Designing an antibody Fv against holo-[acyl-carrier-protein] synthase

The site on this bacterial holo-[acyl-carrier-protein] synthase poses a problem of mixed chemistry. Its largely helical surface sets arginines beside acidic residues and greasy side chains, and a binder must accommodate them all at close quarters. All structures and outcomes here come from computation, with no experiment behind them.

The target sequence: MISGHVIGLGCDLCDIARVRGVWERQGDRFLEYTFTPGERAYCLGMRDPVPFLAARFAAKEAVAKAFGTGIGAELGWKSIEVYHGERGEPLVRLDTQGLALLAARGAKGVLLTLSHTDAMAMAVAALVMDPRNQSLV

The starting Fv: VH: EVKLVESGGGLVKPGGSLKLSCTASGITSFKQIDSWVRQIPEKRLEWVASISPWGKLLYPDSVKGRFTISRDNVRNILYLQMSSLRSEDTALYYCARRSDFEYWGQGTLVTVSS VL: DIVMTQAAFSNPVTLGTSASISCRSTKSVKFFYGMTPLYWYLQKPGQSPQLLIYQGSTRYSGVPDRFSSSGSGTDFTLRISRVEAEDVGVYYCAQQDDEYATFGGGTKLEIK

This is the structural model for those sequences.
């Protein structure tokens, strides 16, 4: 049987300049609202954090679309944490509510890939039923 | 403990200039937005200037071209240079920190009168 | 240009009862993917404004849970349950967008 059956798929594009404008206007409150402490620590360590923040923003949207819920009461901004594996690959960590939603959908994990240009950040996320050859959540 | 203290207010004639200062302790200006907000006594609050951590300057149309916000990050001082002052600029001027105006000083009074 | 409108006075309230303060904007207060940059401040007599509520409904540190904010789009309400004497003052709503911050005219809380 095919390992890693996709049972949900989402993608999102995020305008880097728009994220920069929001951060410049809202300051640390925007970061605290949207990103986990781990994500903030990682991104703020970069020379220019904004492309990395935008990629995480896109990732959260993409994951929420893959669940079919969008960002909201069942799956909030900080319910979805982007972190990195040993080879630098993007990984998804879910909070307690997110893990319950994952289990309710019959999924074993979430796959994530990220990319960006100077202007746009992009994320693609997939819910997978059998993650034997893929990262677990 | 965060403490903001404004200074530099006073009486000035229309068309004149004045420079306000705000000193801060217990918080740095680095990586946060800083603002000036004014209040006519017993009347509404009006935002008049902000400076972002990266130096972007924002003003409402009512003061654009006449007021300049600046900041000395080393000395932790926020400034408001006011020029071409008008009677409607008479107000108590607060400095306020962070985008949500979390911290406020006690204000410095600017009176524009003949 | 968003205009924030408040009544100048609340209906007078008895200590220990509830008060509601309304704020209306001319355009939807929705900045980025549903994040609501709406704020409430209290200015007690002779004092500077103090932050009560930020980002629509989040209470600032140290603000009692008898203060709450609700609403969305253009209509917002600050509710104060079990009003106390120290709640006297002027309540301001405010919004922010990419370019501007705008305050309402303030609502004076009156106790009967």
């Amino acid at each position: 049987m095919i390992s890693g059956h996709v049972i949900g798929l989402g993608c999102d594009l995020c305008d880097i300049a728009r994220v920069r404008g929001v951060w410049e206007r809202q300051g640390d409150r925007f970061l605290e609202y949207t990103f986990t402490p781990g994500e903030r620590a990682y991104c703020l360590g970069m020379r220019d954090p904004v492309p990395f923040l935008a990629a995480r923003f896109a990732a959260k949207e993409a994951v929420a679309k893959a669940f079919g819920t969008g960002i909201g009461a069942e799956l909030g901004w900080k319910s979805i944490e982007v972190y990195h594996g040993e080879r630098g690959e993007p990984l998804v960590r879910l909070d307690t509510q997110g893990l319950a939603l994952l289990a309710a959908r019959g999924a074993k994990g979430v796959l994530l890939t990220l990319s960006h240009t100077d202007a746009m950040a992009m994320a693609v996320a997939a819910l997978v039923m059998d993650p034997r050859n893929q990262s677990l959540v | 403990e965060v403490k903001l203290v404004e200074s530099g207010g006073g009486l000035v004639k229309p068309g004149g200039s004045l420079k306000l200062s705000c000193t801060a302790s217990g918080i740095t200006s680095f990586k946060q937005i800083d603002s000036w907000v004014r209040q006519i006594p017993e009347k509404r609050l009006e935002w008049v200037a902000s400076i972002s951590p990266w130096g972007k300057l924002l003003y409402p149309d009512s003061v654009k071209g006449r007021f300049t916000i600046s900041r000395d990050n080393v000395r932790n001082i926020l400034y408001l240079q006011m020029s071409s002052l008008r009677s409607e600029d008479t107000a108590l001027y607060y400095c306020a920190r962070r985008s949500d105006f979390e911290y406020w000083g006690q204000g410095t009074l600017v009176t524009v009168s003949s | 240009d968003i205009v924030m409108t408040q009544a100048a006075f609340s209906n007078p309230v008895t200590l220990g009862t509830s008060a509601s303060i309304s704020c209306r904007s001319t355009k939807s207060v929705k900045f980025f993917y549903g994040m609501t940059p709406l704020y409430w401040y209290l200015q007690k007599p002779g004092q500077s404004p103090q932050l009560l509520i930020y980002q629509g409904s989040t209470r600032y540190s140290g603000v009692p849970d008898r203060f709450s904010s609700s609403g969305s789009g253009t209509d917002f309400t600050l509710r104060i349950s079990r009003v106390e004497a120290e709640d006297v003052g002027v309540y301001y709503c405010a919004q922010q967008d990419d370019e501007y911050a705008t305050f309402g005219g303030g609502t004076k809380l009156e106790i009967k």

Numbering runs sequentially along each chain. Initially, the heavy chain covers target W23 to R29 and reaches target E32, while light-chain CDR-L1 lies against target R18, V22, F30 and F57. Each candidate is compared with the parent sequence, the best design up to that point.

The first candidate changes L to Y at heavy-chain position 58 and F to E at light-chain position 32. The leucine grazes target R25, and the phenylalanine packs against target R18, V22, F30 and F57. The pair's predicted affinity comes out ahead, and it becomes the parent sequence. The tyrosine rests on R25, while the glutamate keeps V22 and forms a salt bridge with R18. Either could explain the gain, which comes despite lost light-chain hydrogen bonds to target Q26 and R29.

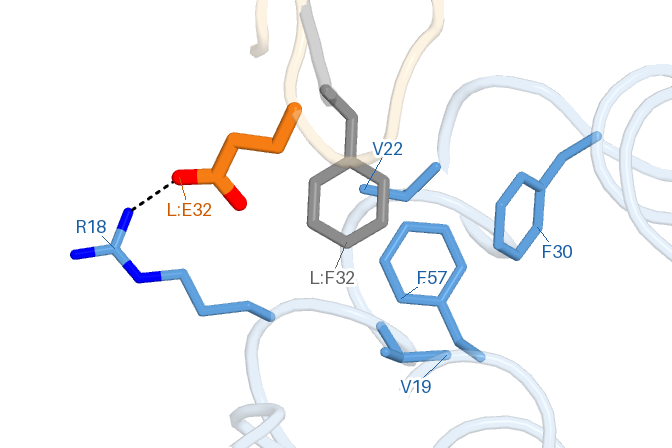
Light-chain F32E beside target R18, V22, F30 and F57, with the old side chain gray, the new one orange and the target blue. Each close-up shows one of several predicted models, with close polar atoms joined by dashes; a bond that most other predictions lack is treated as absent in the text.

Next come K to L at heavy-chain position 31, which touches target W23, and Y to N at heavy-chain position 58, which lies on target R25. Together they make for a far worse predicted binder. No reliable pose emerges. Asparagine may be too small and polar to cover R25, but the lysine's loss could matter as much.

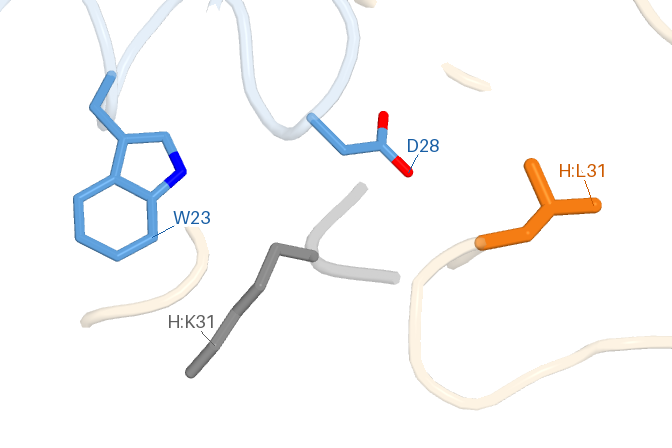
Heavy-chain K31L, laid onto the parent's pose, near target W23 and D28.

Another candidate changes S to T at heavy-chain position 99 and A to F at light-chain position 101. The serine packs against target Q26 and hydrogen-bonds to its backbone; the alanine brushes target R25. For predicted binding the pair is about neutral, so the parent stays. Threonine keeps the Q26 packing and bonds to the R25 backbone instead, apparently an even trade, while the phenylalanine finds no lasting contact.

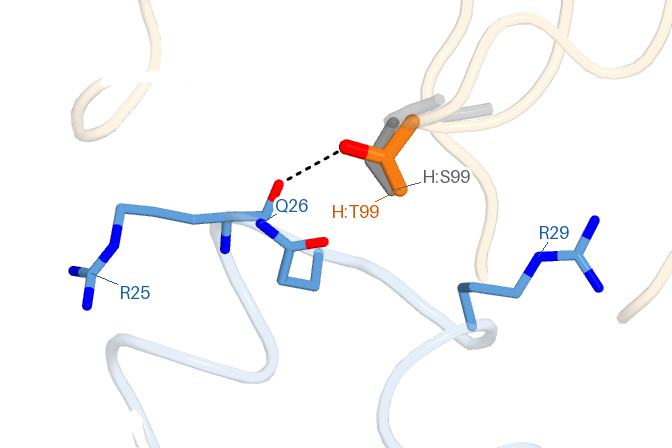
Heavy-chain S99T with target R25, Q26 and R29.

Light-chain Y33 lies against target R18, V22, F30 and F57. With Y to R at this position, the modelled affinity is far lower than the parent's. The complex cannot be placed with confidence. A positive charge probably sits badly on a hydrophobic patch that already has R18 at its edge.

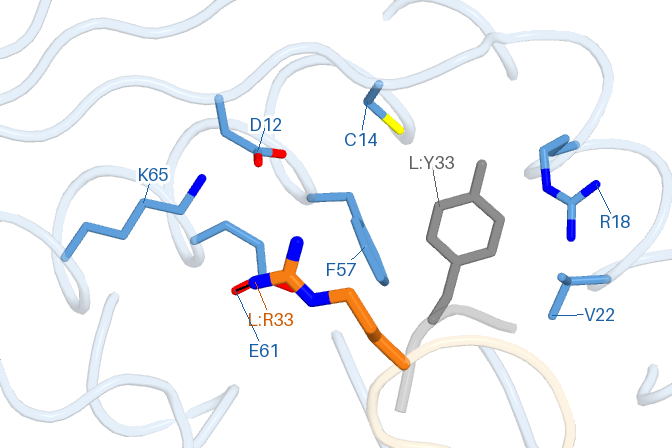
Light-chain Y33R among target R18, V22, F57 and E61.

The mutation Q to S at light-chain position 55 alters a residue that only skims target Q26 and Y33. Its predicted affinity comes out behind. Serine makes no persistent contact, and heavy-chain hydrogen bonds to target E24 and D28 disappear. The glutamine may help seat the Fv, though its own faint contacts do not explain the loss.

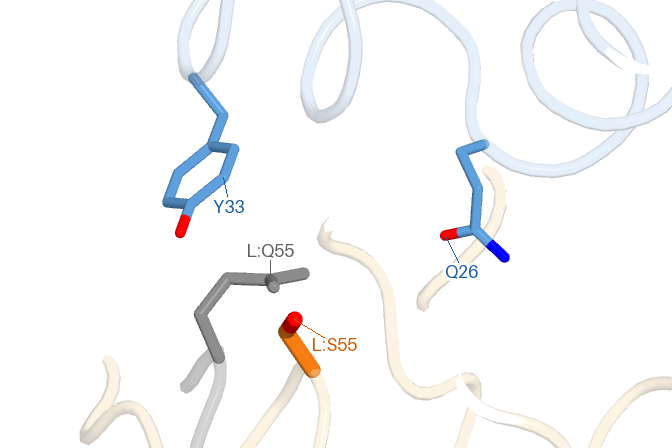
Light-chain Q55S near target Q26 and Y33.

Now P goes to E at heavy-chain position 53, just within reach of target E24, and E goes to Y at heavy-chain position 102, which forms a salt bridge with target R29. The result is a much worse computed binder, without a trustworthy pose. Adding an acid near E24 and removing a partner for R29 are both plausible causes.

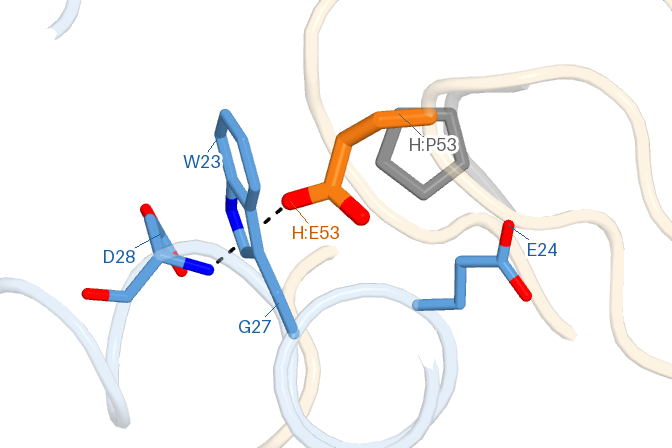
Heavy-chain P53E near target W23, E24 and D28.

The following candidate changes F to N at heavy-chain position 30, which touches target L44, and Y to G at light-chain position 33, on the hydrophobic patch. For predicted binding, this is detrimental. The asparagine has no stable contact, and the glycine offers only a backbone hydrogen bond to target W77. Both mutations remove aromatic packing, which likely accounts for the decline.

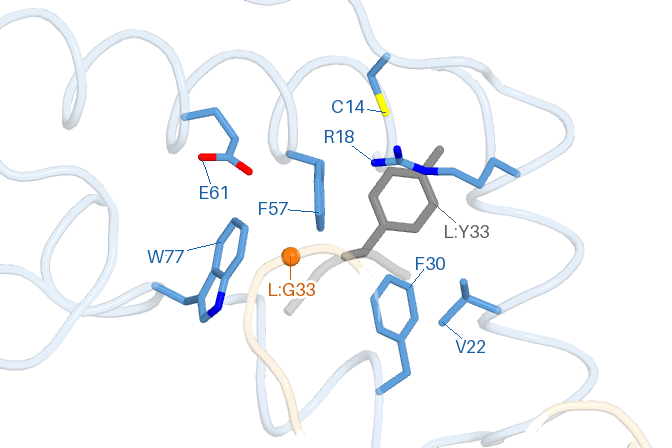
Light-chain Y33G with target R18, V22, F30, F57 and W77.

Then comes Y to L at light-chain position 33, again replacing the ring that contacts target R18, V22, F30 and F57. This variant's modelled affinity is far higher, and it becomes the parent sequence. Leucine keeps R18, V22 and F57 and picks up target V19 in place of F30. Elsewhere, light-chain Y54 and T58 engage target Y33. A branched, wholly nonpolar side chain seems to fit the patch better than a flat ring with a hydroxyl.

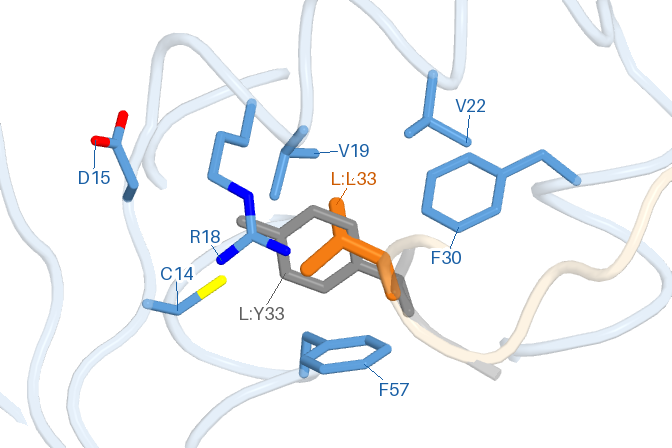
Light-chain Y33L among target R18, V19, V22, F30 and F57.

With L to H at light-chain position 33, an imidazole replaces the leucine lying on target R18, V19, V22 and F57. The predicted affinity falls far behind. No dependable pose is found, perhaps because histidine's nitrogens would be buried without good partners.

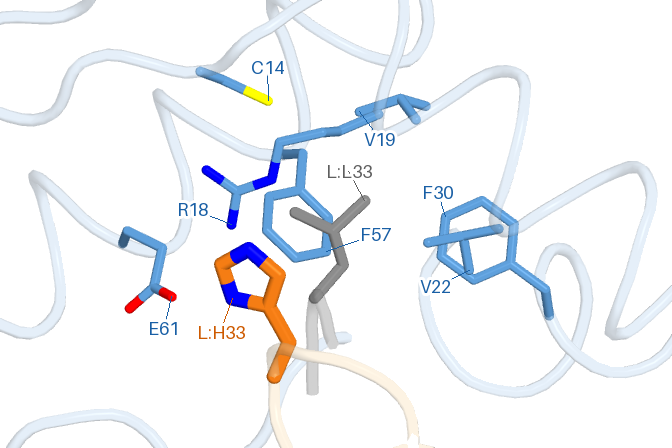
Light-chain L33H beside target R18, V19, V22 and F57.

Another pairing is Q to D at heavy-chain position 32, which grazes target D28, and S to A at heavy-chain position 99, which packs against and hydrogen-bonds to target Q26. It makes for a better predicted binder and is carried forward. Alanine keeps the Q26 packing without the hydrogen bonds, suggesting that the hydroxyl is dispensable. The aspartate settles against target G27 and D28 and bonds to the D28 backbone. That fit may outweigh having like charges close together, though neither mutation is tested alone.

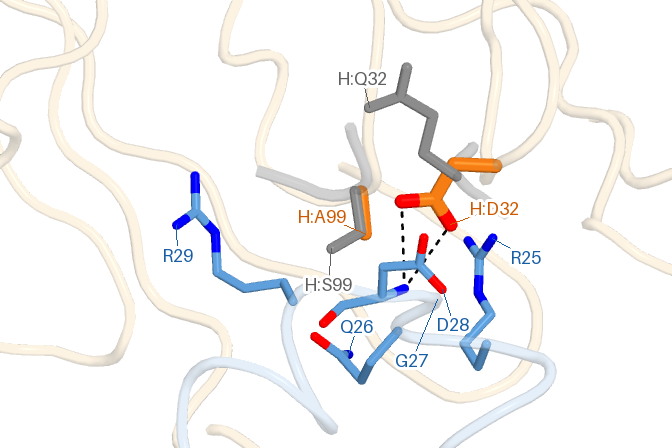
Heavy-chain S99A and Q32D along target R25 to R29.

Next, I goes to V at heavy-chain position 33, which rests on target R25, and S goes to G at heavy-chain position 52, which packs against and hydrogen-bonds to target E24. The predicted effect on binding is roughly neutral, and the parent is retained. Both smaller residues make only glancing contact, but heavy-chain P53 now meets E24 and light-chain L33 reaches target F30, possibly compensating.

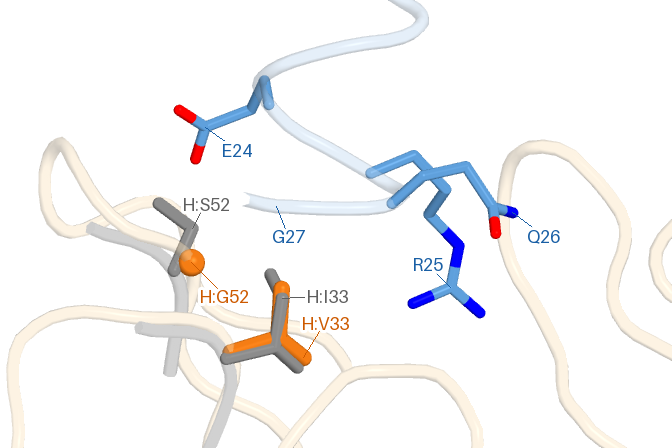
Heavy-chain I33V and S52G facing target E24 to G27.

A further candidate changes S to H at heavy-chain position 50, which has no regular target contact, and Y to L at light-chain position 39, which in this parent hydrogen-bonds to target Q26. Its computed affinity is much lower, and its pose is uncertain. Leucine cannot supply that bond, though the larger histidine might also crowd neighbouring loops.

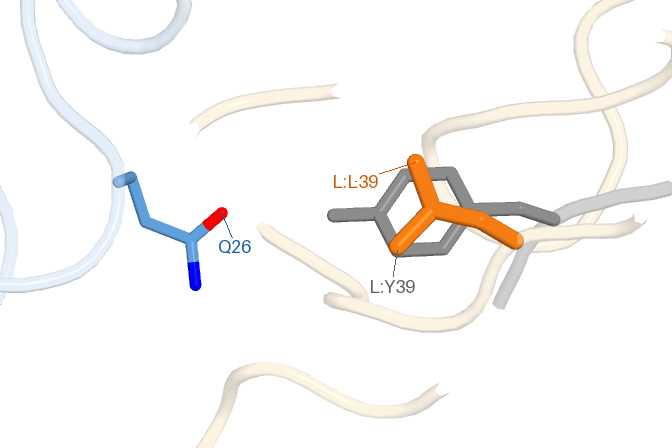
Light-chain Y39L beside target Q26.

Then D goes to L at heavy-chain position 32, which sits on target G27 and D28, and E goes to I at light-chain position 32, which touches target V22 and pairs with target R18. The predicted affinity comes out far behind. The leucine scarcely reaches D28, and the isoleucine keeps only V22. The lost backbone hydrogen bond and R18 salt bridge are likely causes, and a new salt bridge from heavy-chain R98 to D28 does not make up the difference.

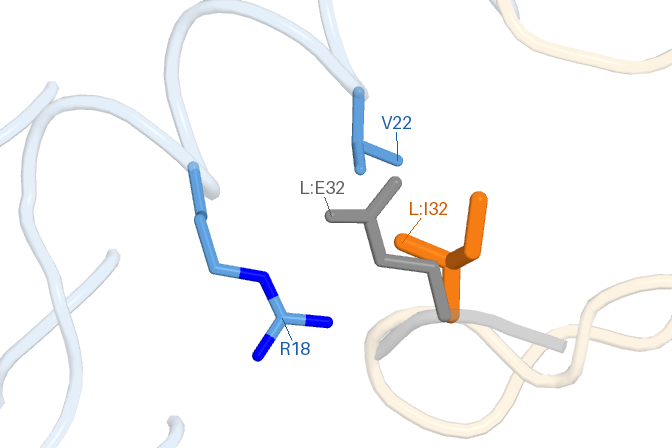
Light-chain E32I with target R18 and V22.

Another candidate combines A to P at heavy-chain position 99, against target Q26, with L to Q at light-chain position 33, against target R18, V19, V22 and F57. This makes for a far worse modelled binder, with no convincing pose. A polar amide on the greasy patch would echo the arginine and histidine results, but proline could also distort CDR-H3.

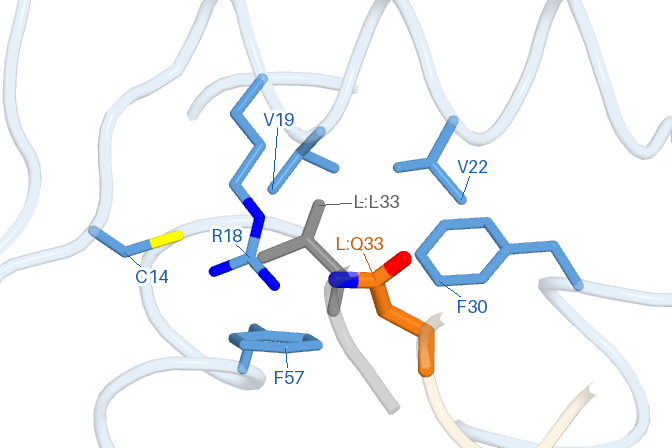
Light-chain L33Q among target R18, V19, V22 and F57.

The next mutations are P to G at heavy-chain position 53, which skims target E24 and G27, and D to N at light-chain position 98, which skims target R25. For predicted binding they are about neutral, leaving the parent in place. Glycine loses its slight contact and asparagine still only brushes R25, so both positions appear peripheral.

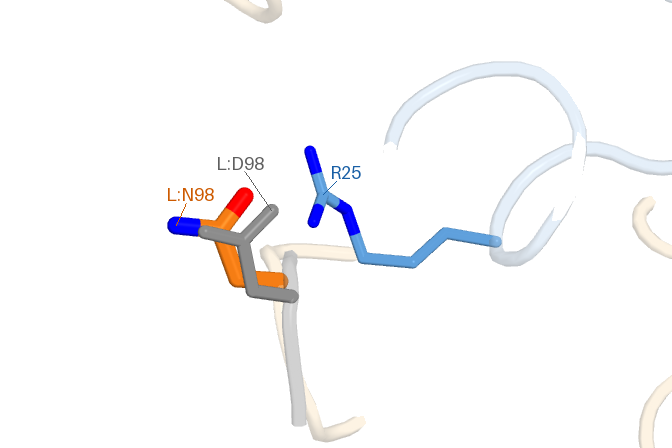
Light-chain D98N near target R25.

The best design overall carries heavy-chain Q32D, L58Y and S99A with light-chain F32E and Y33L. It is predicted to bind far better than the start, with a confidently modelled interface.

Its sequence: VH: EVKLVESGGGLVKPGGSLKLSCTASGITSFKDIDSWVRQIPEKRLEWVASISPWGKLYYPDSVKGRFTISRDNVRNILYLQMSSLRSEDTALYYCARRADFEYWGQGTLVTVSS VL: DIVMTQAAFSNPVTLGTSASISCRSTKSVKFELGMTPLYWYLQKPGQSPQLLIYQGSTRYSGVPDRFSSSGSGTDFTLRISRVEAEDVGVYYCAQQDDEYATFGGGTKLEIK

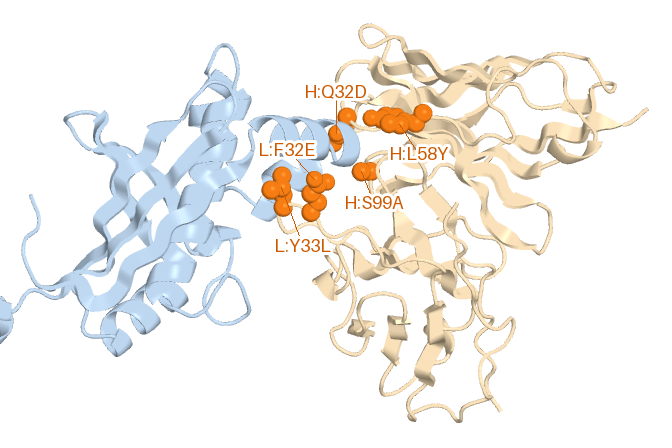
The final complex, with the target pale blue, the binder pale orange and side chains that differ from the start as orange spheres.

The predictions most clearly favor leucine at light-chain position 33, against target V19, V22 and F57. Tyrosine there does less well, arginine and histidine do very poorly, and candidates with glycine or glutamine also lose ground. Around this nonpolar contact, the favored design answers the target's arginines with acids: light-chain E32 for R18, and heavy-chain D100 and E102 for R29. Heavy-chain R98 pairs with target E32.

Across the middle of the site, the models favor an aromatic heavy-chain Y58 on target R25, heavy-chain W54 on target W23 and E24, a short polar heavy-chain D32 at the target D28 backbone, and a small residue at heavy-chain position 99. Light-chain Y39, Q55 and Q96 supply hydrogen bonds to target Q26. Much of this evidence comes from paired mutations or contacts alone, so it is less secure. The predictions argue against putting charged or strongly polar groups on the hydrophobic patch, trading the interface acids for uncharged bulk, or shortening light-chain Q55 to serine.